Student: The target is a FixH family protein: MQLKLPYDTGGKEPGAKGTATLTVNPATTGGNQLTLVVAAADGKPVDVPETQLSFTLPDRDLGPLPVKLTKSGTGAWSGTAQLPLAGDWVAAVVVRSSDIDQDTETKQLTIG

The starting minibinder is: MKELQRRVQLRLYQDEKKRLQRKIRYFKEKIRRSRDGEELRFYKERLRRTEKALERLERKIERFRQQ

Computed backbone of the complex, before any changes:
């Protein structure tokens, strides 16, 4: 499962505006492998000072469950998450482009 | 489910607002205690940039609530 989250931190640094792409595999209950790639408007991966990822299941008042992200390449982070319940989860991604500027975006994903 | 996603997003916006407000308080304190013109100019610029970020966020929250 792949989620595209356009973002704009309002900053002027490289990577202040672009798209965060979250890949969730297998997108079922239990363990999930996660990849987050941040790309500038031209589609090229770009390094930013920090990214954050969490999952909330609001119907069950569960979360936010933070994900430990490890840098895996240019503009790329990876991690794992245990998603213990099926339902309509909300992924929240923070992209920080400077010590001041960041943006938080959300997308729904269904875990069966 | 859109309403629940919107609630999560709005809470995250409010958290970001608090982060920026804390930075504003921090930079104002540094300005008040500054004894050096270069340090003063540095923190005044950080303050101005942070205040602009807060104004941008407040407009974003307002637009979000109207959807």
């Amino acid at each position: 499962m792949q989620l595209k989250l356009p973002y704009d931190t309002g900053g002027k640094e490289p990577g202040a505006k672009g798209t965060a792409t979250l890949t969730v595999n297998p997108a079922t209950t239990g363990g999930n492998q996660l990849t987050l790639v941040v790309a500038a408007a031209d589609g090229k991966p770009v390094d930013v000072p920090e990214t954050q990822l969490s999952f909330t299941l609001p119907d069950r008042d569960l979360g936010p469950l933070p994900v430990k992200l490890t840098k895996s390449g240019t503009g790329a982070w990876s991690g794992t998450a245990q998603l213990p319940l099926a339902g309509d989860w909300v992924a929240a991604v923070v992209v920080r482009s400077s010590d001041i500027d960041q943006d938080t975006e959300t997308k729904q994903l269904t875990i069966g | 489910m859109k309403e629940l996603q919107r609630r999560v997003q709005l809470r995250l916006y409010q958290d970001e607002k608090k982060r920026l407000q804390r930075k504003i308080r921090y930079f104002k304190e540094k300005i008040r205690r500054s004894r050096d013109g270069e340090e003063l100019r540095f923190y005044k610029e950080r303050l101005r940039r942070t205040e602009k970020a807060l104004e941008r966020l407040e407009r974003k929250i307002e637009r979000f609530r109207q959807q």

Tutor: Every structure and binding change here is a computational prediction, not a measurement.

Student: Would A53K with R56K in the binder help or hurt the interaction?

Tutor: Hurt, by prediction, so the starting sequence remains the parent, the best design so far. On helix 2, K53 gains a salt bridge to target D101, but K56 loses arginine's salt bridge and backbone hydrogen bond to target D8. Either substitution could be responsible.

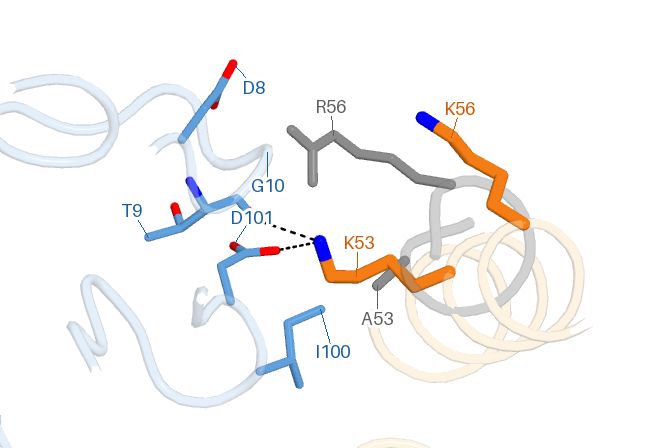
A53K and R56K near target D8 and D101, with old side chains gray, new ones orange and target residues blue. Here and below, any dashes link polar atoms that lie close in one sampled model; the text goes by what most predictions agree on, which may be fewer bonds.

Student: Does R19E reduce the binder's affinity?

Tutor: Yes, predicted affinity falls. On helix 1, R19 hydrogen-bonds to the backbone of target D99 and I100. Glutamate makes no lasting contact, and this acidic loop may repel it.

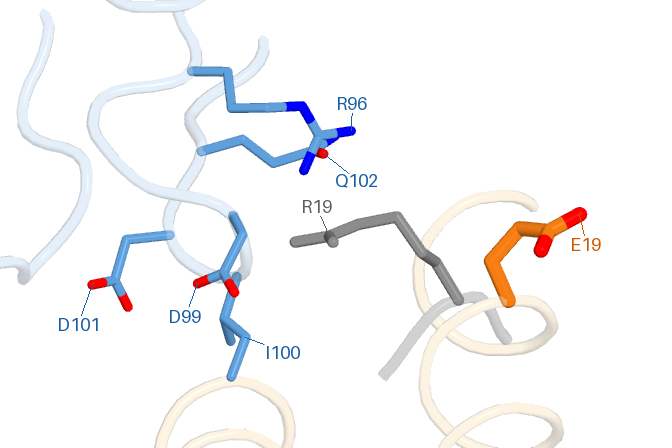
R19E beside target R96, D99 and I100.

Student: Is Q9K a stronger or weaker binder than the parent?

Tutor: A weaker one, as modelled. Lysine gains a salt bridge from helix 1 to target E105, but gives up glutamine's hydrogen bonds to target T104 and T106, which apparently matter more.

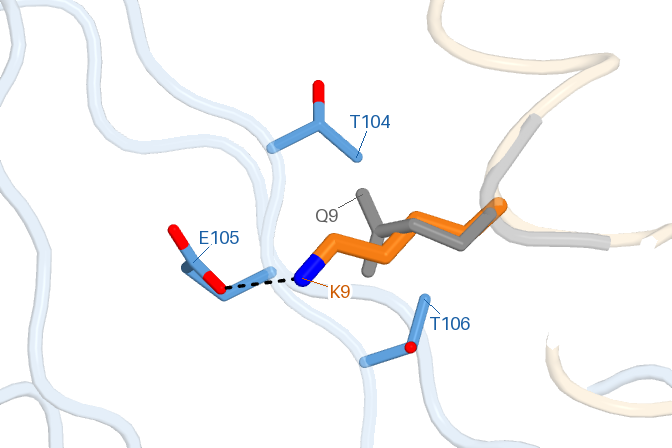
Q9K beside target T104, E105 and T106.

Student: Tell me whether A53Y affects binding.

Tutor: It seems to: predicted binding weakens greatly. Alanine only grazes target I100 and D101. Tyrosine reaches target Q102, but binder R19 loses its backbone hydrogen bonds, suggesting that the ring crowds the interface.

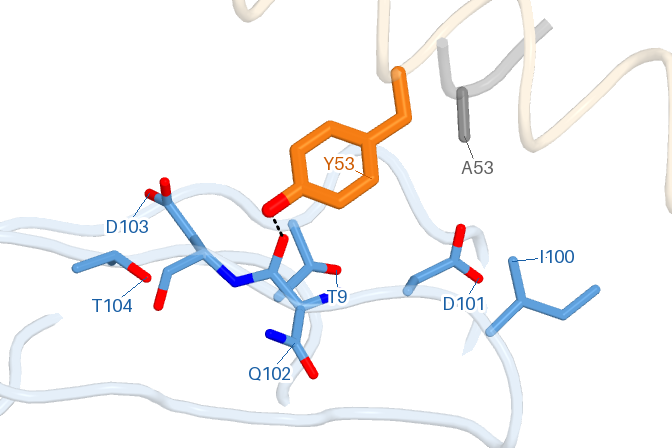
A53Y near target I100, D101 and Q102.

Student: Is it correct that Q5L with V8Q outperforms the parent?

Tutor: No, it is predicted to bind far worse. On helix 1, L5 loses glutamine's hydrogen bonds to target T106, while Q8 loses valine's nonpolar contacts with target P58 and V90. Both losses may contribute.

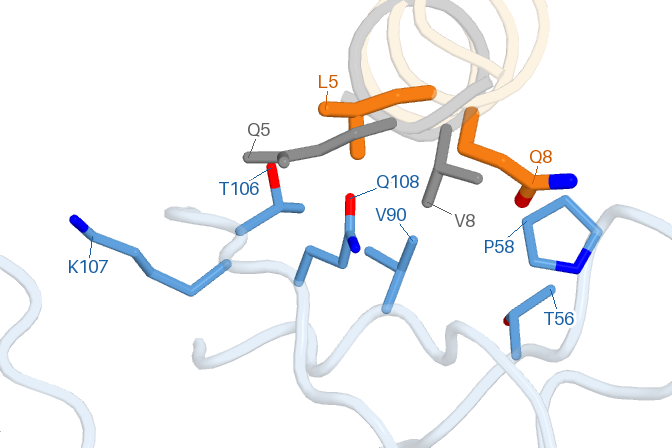
Q5L and V8Q near target P58, V90 and T106.

Student: Would R19Y help or hurt?

Tutor: Hurt, the model says. Tyrosine finds no stable partner, so an aromatic ring seems a poor replacement for arginine's hydrogen bonds to the target loop.

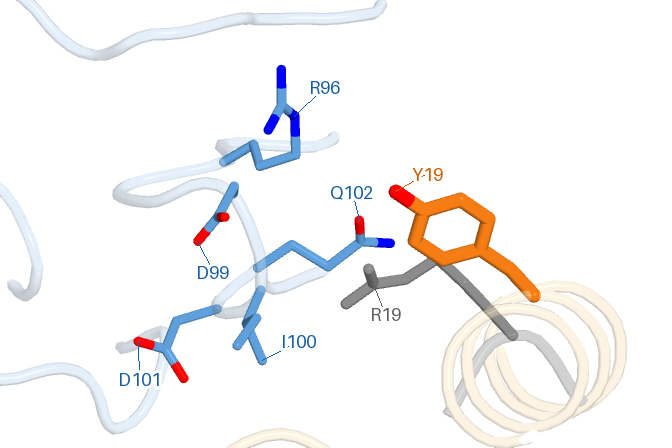
R19Y beside target D99, I100 and Q102.

Student: Does R56M reduce affinity?

Tutor: Yes, it reduces computed affinity. Methionine merely brushes target G10 and loses the bonds to target D8, suggesting that length alone cannot replace arginine's charged tip.

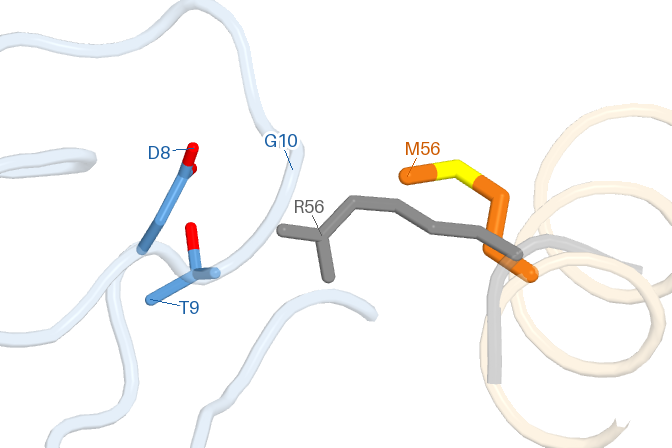
R56M beside target D8, T9 and G10.

Student: Which better describes R19Q, stronger or weaker than the parent?

Tutor: Weaker, by prediction. Glutamine hardly reaches target Q102 and misses the loop backbone. As with glutamate and tyrosine, losing arginine's long-reaching hydrogen-bond donors is the likely cost.

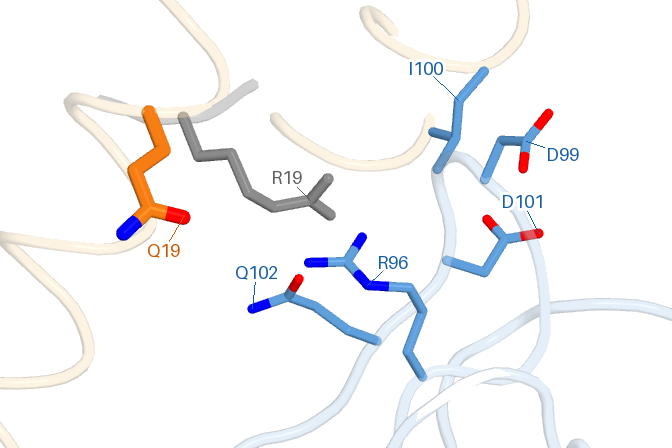
R19Q near target D99, I100 and Q102.

Student: Tell me whether E16D with R46K affects binding.

Tutor: It seems to: modelled binding improves, and this becomes the parent. On helix 1, the shorter D16 still hydrogen-bonds to target Q102. On helix 2, K46 keeps the salt bridge to target D99 but leaves I100. Binder R19 trades its bond to target D99 for one to Q102. The fit may be better, though neither substitution can be credited alone.

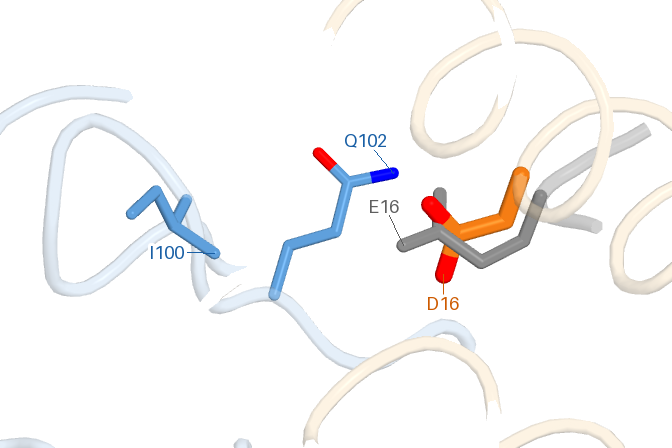
E16D beside target I100 and Q102.

Student: Is it correct that D16P outperforms this parent?

Tutor: No, it underperforms in the prediction. Proline loses the hydrogen bond to target Q102 and may also distort helix 1.

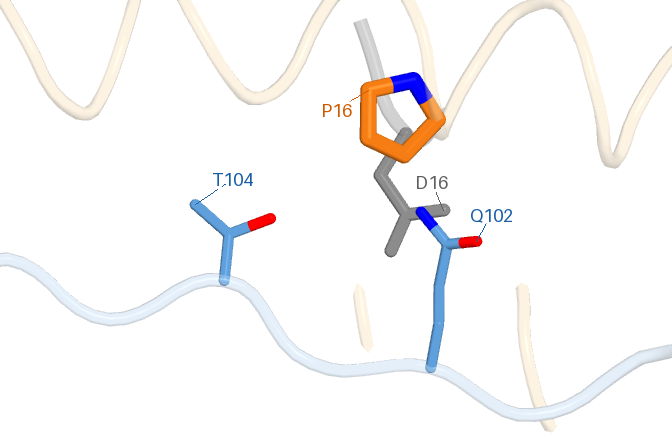
D16P beside target Q102 and T104.

Student: Would V8L with A53L help or hurt?

Tutor: Hurt badly, as computed. L8 keeps valine's partners, and L53 settles against target G10, I100 and D101, but binder R19 and K23 lose hydrogen bonds. Bulk at 53 may again disturb its neighbours, although V8L could contribute.

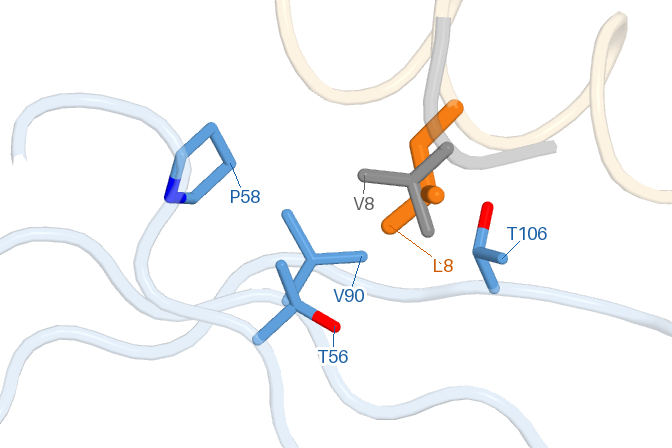
V8L near target T56, P58 and V90.

Student: Does R49D reduce affinity?

Tutor: Yes, it is expected to. On helix 2, R49 lies against target I100 and pairs with D101. Aspartate loses that salt bridge and puts negative charge beside an acidic loop.

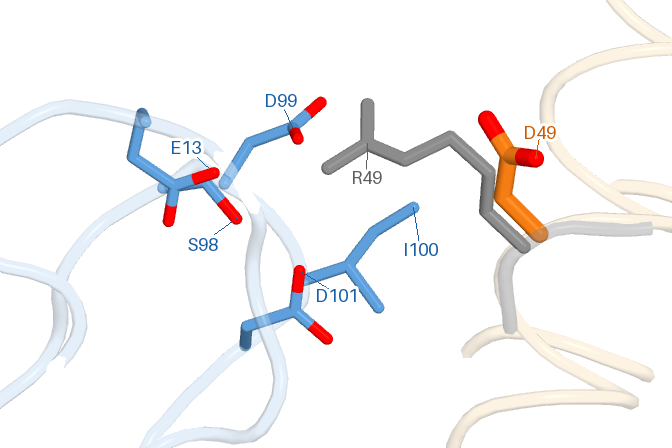
R49D beside target D99, I100 and D101.

Student: Is R49N with K60A stronger or weaker than the parent?

Tutor: Far weaker, in the model. Helix 2 loses salt bridges from position 49 to target D101 and from position 60 to target D103 and E105. Neutral side chains presumably cannot supply that attraction.

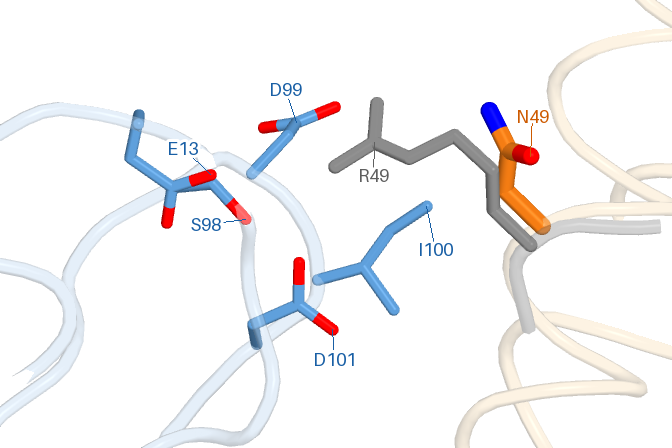
R49N near target I100 and D101.

Student: Tell me whether K60V affects binding.

Tutor: It doesn't appear to: predicted binding is about level, and the parent stays. Valine loses the salt bridges to target D103 and E105, so they seem dispensable. That points to R49N, or the combination, in the previous design.

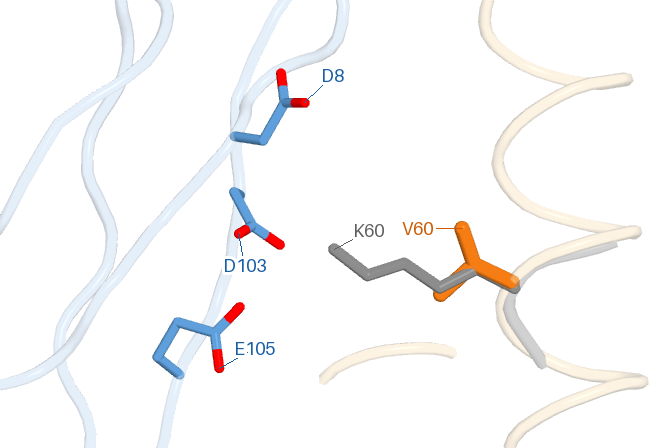
K60V near target D103 and E105.

Student: Is it correct that Y13W outperforms the parent?

Tutor: Yes, it is predicted to bind better and is carried forward. On helix 1, tyrosine only skims target T104, whereas tryptophan hydrogen-bonds to its backbone. The ring's NH donor plausibly explains the gain.

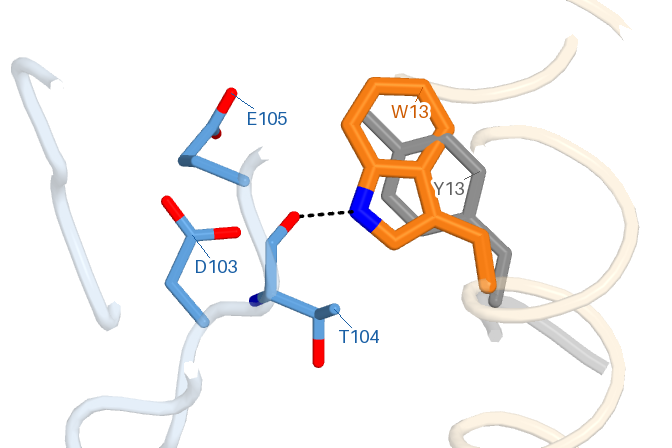
Y13W beside target D103, T104 and E105.

Student: Would D16K with R49D help or hurt?

Tutor: Hurt greatly, by prediction. In the parent, D16 bonds to target Q102 and T104, and R49 pairs with target E13 and D101. With both charges reversed, the model cannot place the binder reliably, so the new contacts are unknown.

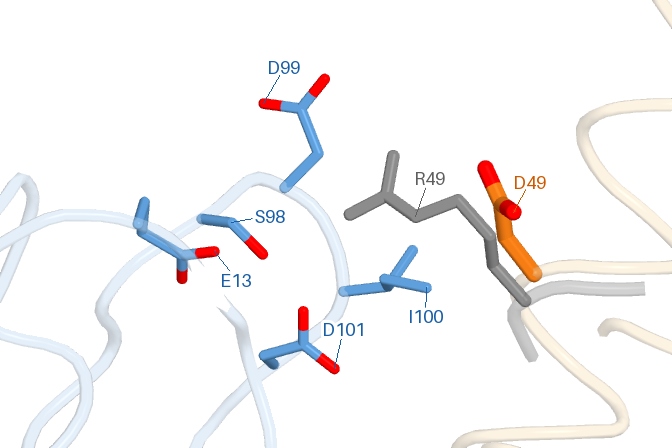
R49D with target E13, S98 and D101.

Student: Does L4G with Q5A reduce affinity?

Tutor: No, it raises predicted affinity, making this the parent. Early in helix 1, G4 gives up most of leucine's contact with target P58 and D59, and A5 loses the hydrogen bonds to target T106. Binder K2 gains a salt bridge to target D88 as binder M1 disengages. The tip may settle differently, but the contacts don't clearly explain the gain.

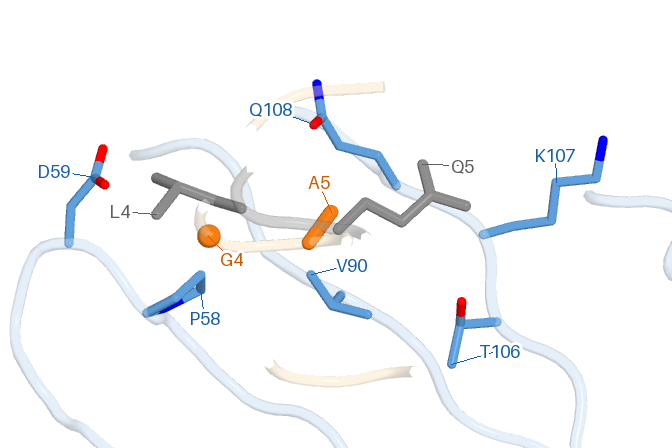
L4G and Q5A near target P58, D59 and T106.

Student: Which describes L12A with K46Q, stronger or weaker?

Tutor: Neither; modelled binding is equivalent, so the parent is kept. A12 on helix 1 touches target T104 as leucine does. Q46 loses the salt bridge to target D99, but binder K23 forms one there, perhaps compensating.

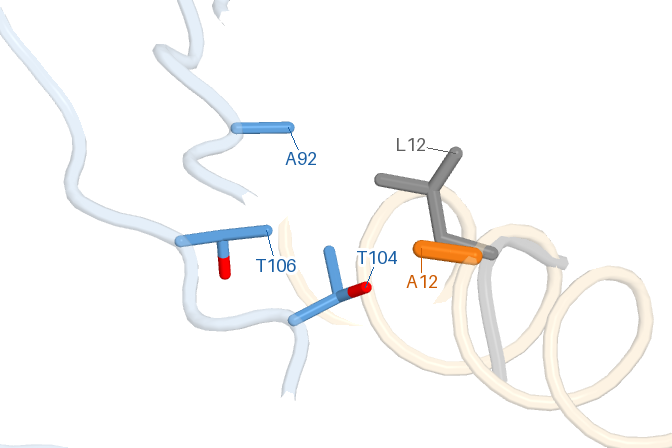
L12A near target A92, T104 and T106.

Student: Tell me whether K46H with R56W affects binding.

Tutor: It seems to: computed binding weakens. H46 and W56 hydrogen-bond to target D99 and D8 respectively, but lack the parent's salt bridges there. Binder R19 also loses its hold on the target backbone. Any of these losses could matter.

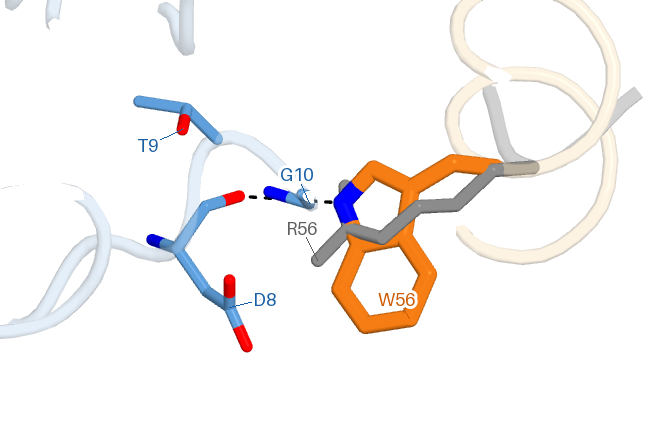
R56W beside target D8, T9 and G10.

Student: Which design is best overall?

Tutor: The one carrying L4G, Q5A, Y13W, E16D and R46K, predicted to bind far better than the start, with a confidently modelled interface: MKEGARRVQLRLWQDDKKRLQRKIRYFKEKIRRSRDGEELRFYKEKLRRTEKALERLERKIERFRQQ

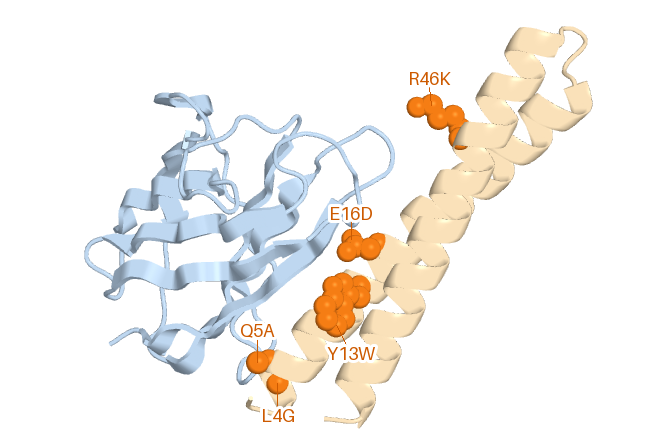
The final complex, with the target pale blue, the binder pale orange and side chains that differ from the start as orange spheres.

Student: What does this target want from a binder?

Tutor: The predictions favor hydrogen bonds from binder Q9, W13 and D16 along the target strand from Q102 to T106. They also favor arginines facing the acidic patch: binder R19 at the backbone of target D99 and I100, R49 at target E13 and D101, and R56 at target D8.

Small residues suit binder positions 4 and 5 as a pair. Valine at 8 fits target P58 and V90, though its alternatives appear only alongside other substitutions. Binder positions 12, 46 and 60 look more tolerant. The predictions argue against replacing those arginines, putting lysine at 9 or proline at 16, or enlarging A53, even when the larger side chain adds contacts.